The target was an ABC transporter ATP-binding protein from Alphaproteobacteria.

Target sequence: MARTFQNGRLFRDSTVRENLEAGAIGVGLSRRQAYARAVDILDWLELGETADVRADTVPYGIERRVGIARALATHPRWLLLDEPAAGLNDRECEVLMGTLSRMADAFGCGVLIIEHNMRVIMNVCERIHVIDFGRTIAEGTPKEVRENPDVIGAYLGKHRR

Starting minibinder sequence: NPPFPFLVFTPPGGHPAAFPIALGAGRLMEAMADAEIPITPEMEEVLEQMAAIDFSEDASEEELEERRERLRRLALRLIDLLEEEERRR

The predicted pose of the binder on its target:
Amino acid sequence: MARTFQNGRLFRDSTVRENLEAGAIGVGLSRRQAYARAVDILDWLELGETADVRADTVPYGIERRVGIARALATHPRWLLLDEPAAGLNDRECEVLMGTLSRMADAFGCGVLIIEHNMRVIMNVCERIHVIDFGRTIAEGTPKEVRENPDVIGAYLGKHRR
Amino acid sequence: NPPFPFLVFTPPGGHPAAFPIALGAGRLMEAMADAEIPITPEMEEVLEQMAAIDFSEDASEEELEERRERLRRLALRLIDLLEEEERRR
């Protein structure tokens, strides 16, 4: 069972769809079943137009989403992603994180992400815990955290004061 | 950006929440309990080990990469334990 998919390289000589099929075949699906699952996942993720494109030709942001799609083809109960937004611009990050947010609902899987980029966290999460000196100084939605004077002071103060 | 990573935890059917790893295992276990995920002693041990990784000091990039690698191994162990607990039900 594939539980993590952070740095696995796509099969560059294969198409996007064939990479997803490999994930499904890896957990025991027949070629017909793997094809059907790959098509469904790509359609769900709005990557259907790239299905027959060779994996070595897709932009990096699409490559990252294809890698997550390949992991989904195994129907995991839990998916671990290690800094999945690394190297993406703000727009690509929003698209990826929106996809991940919907994935927990659509596929019934839990997702654990390791991330240090606060902008990513602010765009994805509904609840954020912020600490300063080992103590919680704020807890809430991204808007509540962004507007909290204690957070602004603690996280911005040493750069301006 | 803070020096320590966050765990973004989305339980099945739940909503994503971010917890700084430096927050400690107790707060992570509260979030898991709120999502009705049973916490076993093995899970608690893994969470304590994750929280003990120090990302807040001056460290070389090589040292930080070693700490990220350890964090990844612990996160994979946690996933294994979560799946084992689900199979027992």
């Amino acid at each position: 069972m594939a539980r993590t998919f952070q740095n696995g390289r796509l099969f560059r000589d294969s198409t996007v769809r064939e990479n997803l099929e490999a994930g499904a075949i890896g957990v025991g699906l027949s070629r017909r079943q793997a094809y059907a699952r790959a098509v469904d996942i790509l359609d769900w993720l709005e990557l259907g137009e790239t299905a027959d494109v060779r994996a070595d030709t897709v932009p990096y942001g699409i490559e990252r989403r294809v890698g997550i799609a390949r992991a989904l083809a195994t129907h995991p109960r839990w998916l671990l992603l290690d800094e999945p937004a690394a190297g993406l611009n703000d727009r690509e990050c929003e698209v990826l994180m929106g996809t991940l947010s919907r994935m927990a609902d659509a596929f019934g899987c839990g997702v654990l992400i390791i991330e240090h980029n606060m902008r990513v966290i602010m765009n994805v999460c509904e609840r954020i815990h912020v600490i300063d000196f080992g103590r919680t100084i704020a807890e809430g939605t991204p808007k509540e955290v962004r507007e909290n004077p204690d957070v602004i002071g603690a996280y911005l103060g040493k750069h301006r004061r | 950006n803070p020096p320590f990573p966050f765990l973004v935890f989305t339980p099945p059917g739940g909503h994503p929440a971010a917890f700084p790893i430096a927050l400690g295992a107790g707060r992570l276990m509260e979030a898991m309990a709120d999502a009705e995920i049973p916490i076993t002693p093995e899970m608690e041990e893994v969470l304590e080990q994750m929280a003990a990784i120090d990302f807040s000091e001056d460290a070389s990039e090589e040292e930080l990469e070693e700490r990220r690698e350890r964090l990844r191994r612990l996160a994979l162990r946690l996933i294994d334990l979560l799946e084992e607990e689900e199979r027992r039900r």

All structures here were computed rather than measured, and every effect on binding is a prediction drawn from them.

The first trial combined F19L and I79E, and binding was predicted to be far weaker than that of the parent, the best design so far. Binder F19, on the second strand, had rested against target H129, while I79, on the third helix, lay among target R3, W78, L80 and L112. The variant could not be placed reliably on the target. A charge in that largely nonpolar patch was a plausible cause, though neither substitution was tested alone.

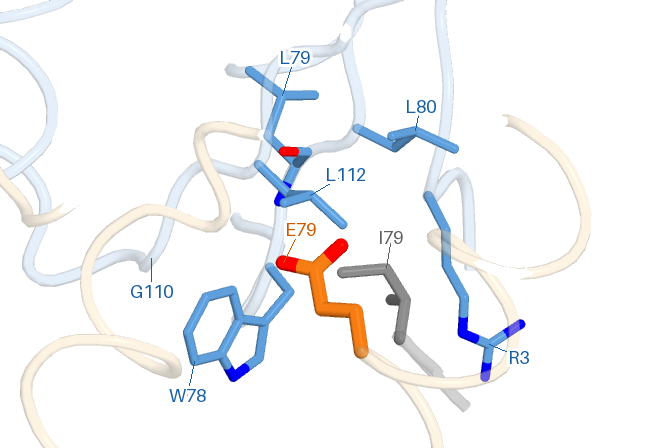
I79E laid onto the parent's pose near target W78, L80 and L112, with the old side chain gray, the new one orange and target residues blue. Only one of the repeated predictions is pictured each time, with dashes for its possible hydrogen bonds; the description keeps to bonds found in a majority of the models.

In the next trial, P12L strongly disfavored predicted binding. The proline, in the loop after the binder's first strand, had nestled against target W78, C109 and G110. With leucine, no dependable binding geometry emerged, suggesting that the turn needed proline's compact, rigid ring.

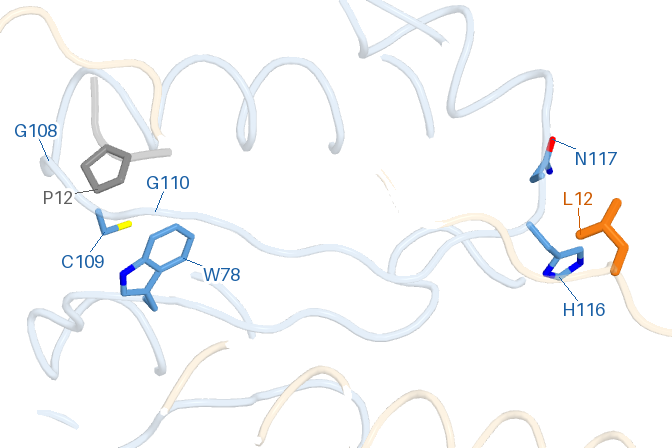
P12L laid onto the parent's pose beside target W78, C109 and G110.

When the binder took on P12L and E86M together, the predicted result was a large loss of binding. Binder E86, on the third helix, had formed a salt bridge with target R77 and a hydrogen bond to W78, interactions poorly suited to methionine. The placement was again uncertain, but P12L alone had done as much, so the effect of E86M remained unknown.

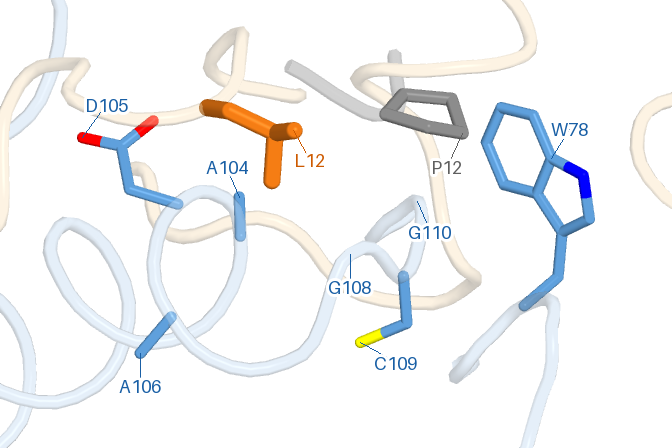
P12L, from the double variant, laid onto the parent's pose near target W78, C109 and G110.

For the variant with A18V and I79E, binding was expected to be weaker than the parent's. Binder A18, on the second strand, had fitted against target C125 and I128 and made backbone hydrogen bonds with R127 and H129. The binder shifted, leaving valine only grazing target I128 and H129. E79 kept contact with target L80, hydrogen-bonding to its backbone, but left W78 and L112. Either crowding at 18 or charge at 79 could have been responsible.

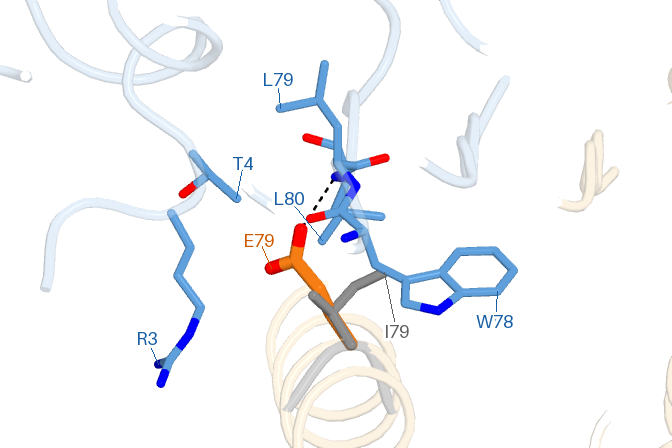
I79E near target W78, L79 and L80, with the old binder laid onto the new pose.

Together, P16A and E83D favored predicted binding, and both were carried forward. In the loop before the second strand, alanine kept proline's contacts with target V124, C125 and E126 and added a backbone hydrogen bond with R127, perhaps because the backbone was freer to adjust. On the third helix, binder residue 83 exchanged a salt bridge with target R3 and contact with R77 for hydrogen bonds to the backbone of M1 and A2. This trial could not apportion the gain.

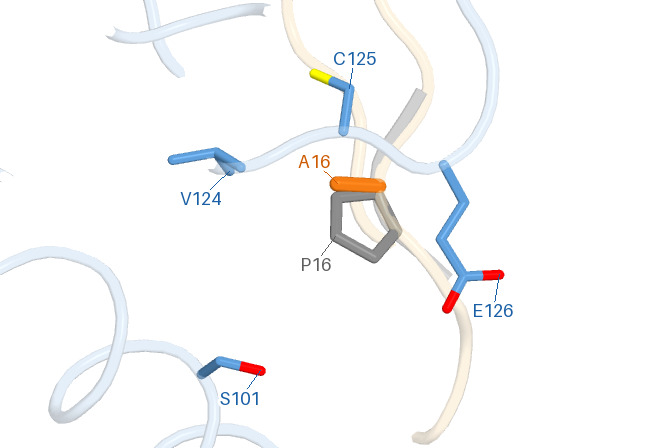
P16A beside target V124, C125 and E126.

Introducing T10K brought a predicted improvement in binding, and this variant became the parent. Threonine, on the binder's first strand, had offered only a backbone hydrogen bond with target V111. Lysine kept it, laid its long side chain against S101 and V111, and formed a salt bridge with D105. These additions apparently outweighed contacts lost at the binder's N-terminus.

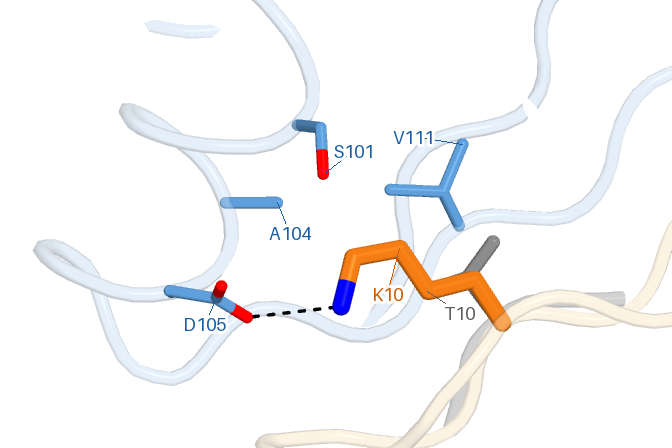
T10K with target S101, D105 and V111.

The L76K variant was expected to bind about as well as the parent and was not kept. This third-helix leucine had touched target Q6 and L80. Lysine retained the L80 contact, presumably through its hydrocarbon stem. Binder D80 lost its salt bridge with target R3 at no evident cost.

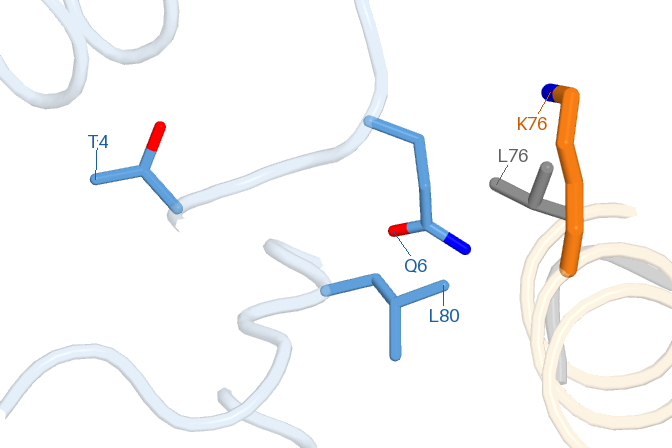
L76K near target Q6 and L80.

I79M had a neutral influence on predicted binding, leaving the parent in place. Methionine kept isoleucine's contacts with target W78 and L80 and traded L112 for T4 and L79. The patch seemed able to accommodate a differently shaped nonpolar side chain.

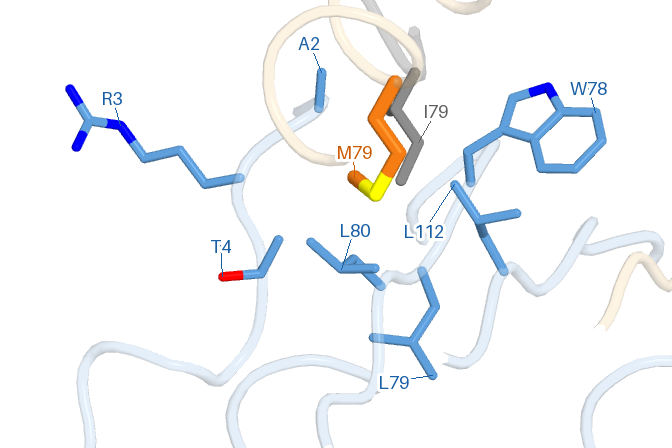
I79M among target T4, W78, L79, L80 and L112.

With G13Y, the predicted result was essentially no change in binding. The binder's loop glycine had only brushed target D105, whereas tyrosine lay against D105 and G108 and made a backbone hydrogen bond to D105. The extra contact brought no apparent benefit, and glycine stayed.

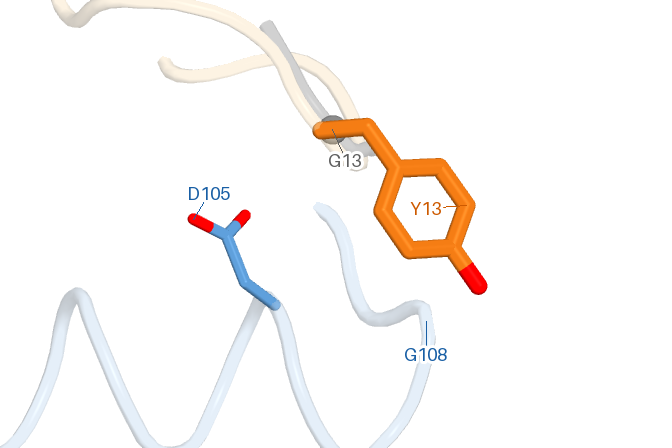
G13Y beside target D105 and G108.

For V8W, binding was expected to be far weaker than the parent's. Valine, on the binder's first strand, had fitted against target I113 and C125. Tryptophan also reached M97, V111 and V124, but binder A16 lost its backbone hydrogen bond with target E126, and A17 lost contact with R127. The bulky ring probably pried the neighboring segment away.

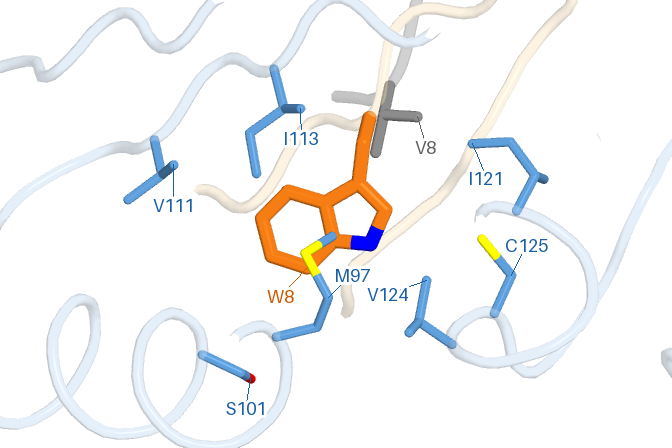
V8W among target M97, V111, I113, V124 and C125.

The pairing of A22N and I79V was neutral for predicted binding and was not retained. Binder loop residue 22 only skimmed target I131 in either form. Valine at 79 kept target W78 and L112 but lost L80, again suggesting some latitude among nonpolar residues there.

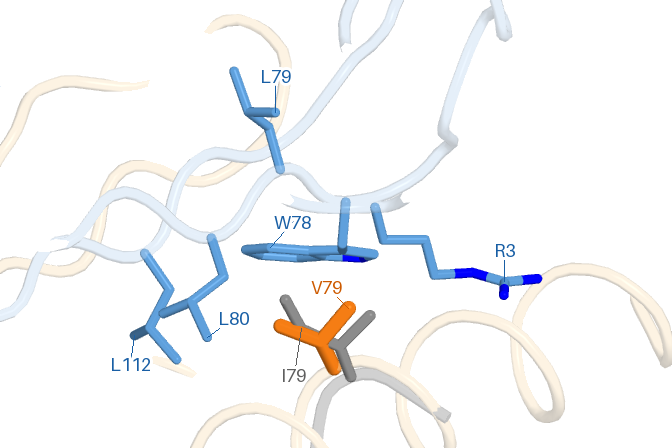
I79V near target W78, L80 and L112.

When the binder acquired A75E and L76I, a large loss of binding was predicted. Both third-helix residues had touched target L80, and neither replacement held a lasting contact. The binder moved, and its R27 and R72 lost their salt bridges with target E139 and D82. Forcing glutamate into alanine's small nonpolar site was a likely cause, although isoleucine's branching may have contributed.

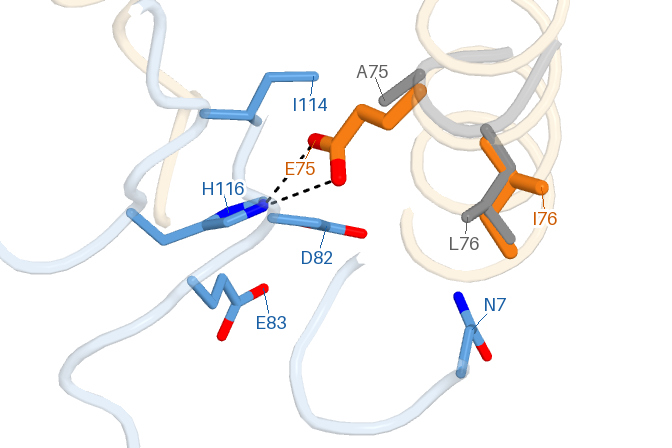
A75E and L76I near target D82, E83 and I114, with the old binder laid onto the new pose.

The A18E variant was expected to bind far more weakly than the parent. Alanine's backbone hydrogen bonds with target R127 and H129 disappeared, and glutamate made only glancing contact with C125 and R127. Binder F19 also lost target H129. A longer, charged side chain seemed incompatible with close strand pairing.

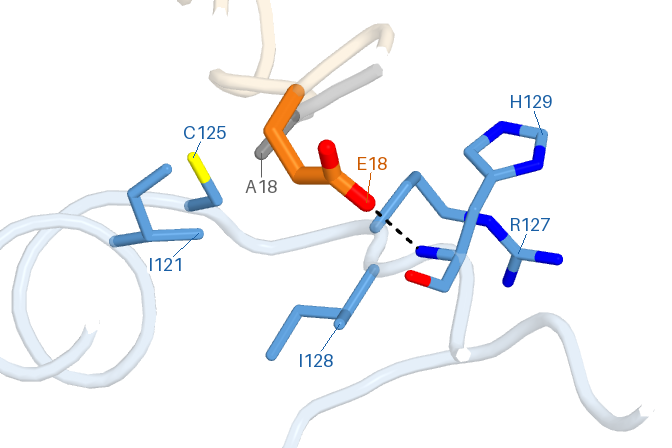
A18E near target C125, R127, I128 and H129.

At the same position, A18W strongly disfavored predicted binding. Tryptophan reached target L100, S101, V111, I113 and V124 and hydrogen-bonded to S101, but the binder shifted and alanine's backbone pairing was lost. Binder L7 and V8 also left target L112 and I113. Alongside the valine and glutamate variants, this pointed to a site with room for little more than a methyl group.

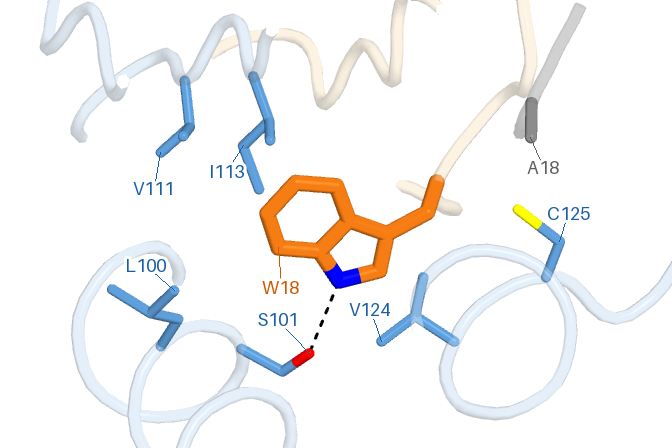
A18W among target L100, S101, V111, I113 and V124, with the old binder laid onto the new pose.

Giving the binder D80E produced a predicted improvement in binding, and the substitution was carried forward. The third-helix aspartate had formed a salt bridge with target R3, whereas glutamate had no persistent partner, and neighboring binder I79 gained contact with target T4. These contacts did not readily explain the gain, though glutamate's greater helix propensity may have helped.

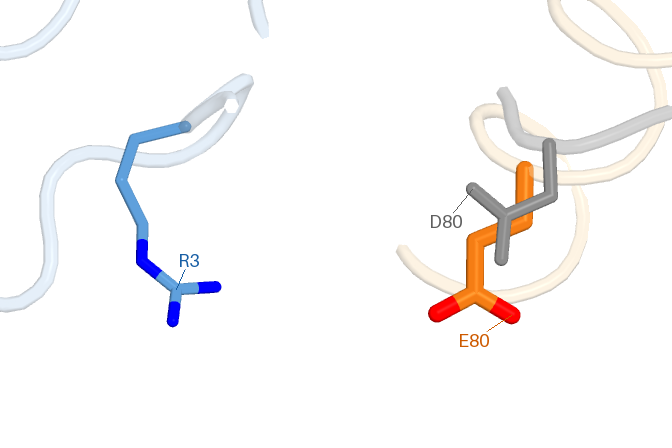
D80E near target R3.

For the D83E reversion, binding was expected to be on par with the parent's, so aspartate remained. It now only grazed target T4, R77 and W78, while glutamate rested against R77. This indifference suggested that P16A had supplied the earlier paired gain, although the background had since changed.

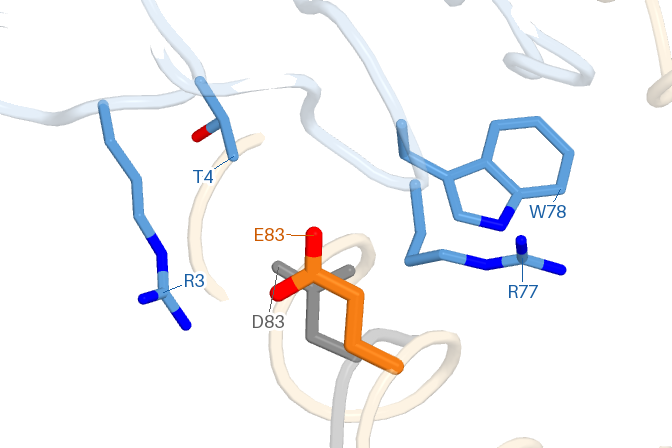
D83E near target T4, R77 and W78.

A16G disfavored predicted binding. Glycine made backbone hydrogen bonds with target V124 and E126 but lacked alanine's nonpolar contact with V124 and C125, and binder H15 lost its hydrogen bond to E126. The loop apparently benefited from a methyl group to fill the space and limit its flexibility.

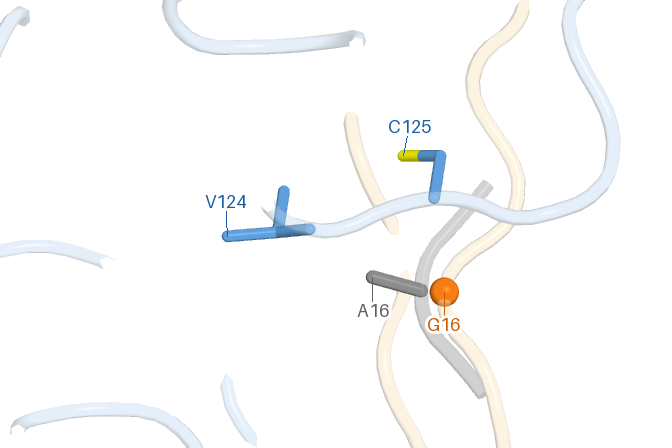
A16G beside target V124 and C125.

With F6I, the predicted result was a large loss of binding. On the binder's first strand, phenylalanine had spanned target M118 and I121. Isoleucine kept I121 and the backbone hydrogen bond with E115 but lost M118, and contacts slipped at binder K10, R27 and I79. The shorter, branched side chain probably could not fill the ring's place.

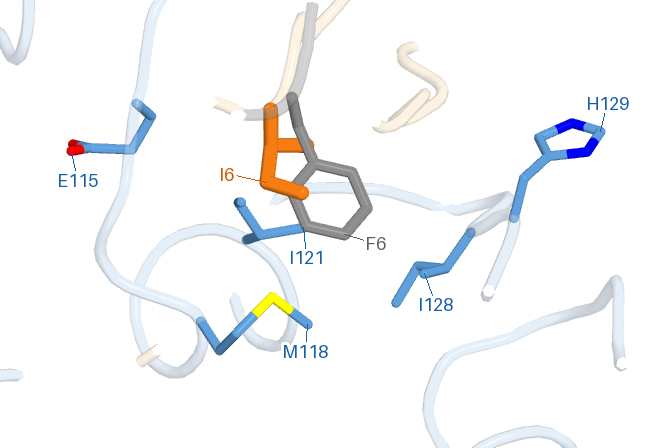
F6I near target E115, M118 and I121.

The best design carried T10K, P16A, D80E and E83D. Its interface was modeled with confidence, and it was predicted to bind far better than the starting design.

Final sequence: NPPFPFLVFKPPGGHAAAFPIALGAGRLMEAMADAEIPITPEMEEVLEQMAAIDFSEDASEEELEERRERLRRLALRLIELLDEEERRR

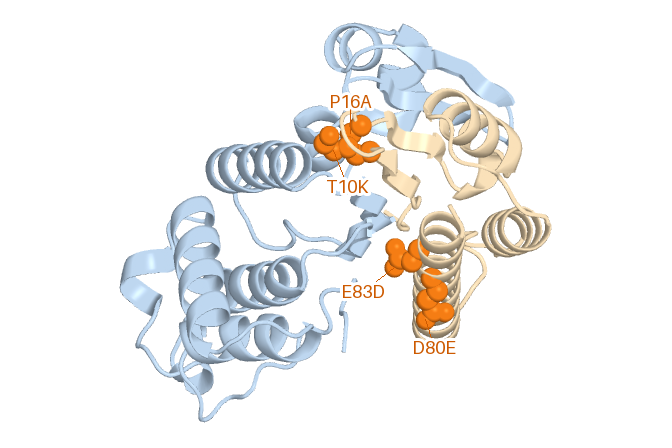
The final complex, with the target pale blue, the binder pale orange and the side chains that differ from the start as orange spheres.

The predictions favored a binder that paired its backbone with two stretches of the target: binder residues 6, 8 and 10 with target E115, I113 and V111, and residues 16 and 18 with E126, R127 and H129. Along them, the preferred side chains were phenylalanine at 6 against target M118 and I121, compact valine at 8, lysine at 10 reaching target D105, proline at 12 beside target W78, and alanine at 16 and 18 against target C125.

On the third helix, the predictions favored keeping alanine at 75 and a nonpolar residue at 79, facing the target's W78, L80 and L112 patch, with glutamate at 80. Binder positions 13, 22 and 83 appeared more permissive, and 76 accepted lysine. The changes to avoid were bulk at 8 or 18, charge at 18 and probably at 75 or 79, glycine at 16, and loss of the rings at 6 and 12. Added side-chain contacts were not predicted to pay when they came at the expense of backbone pairing.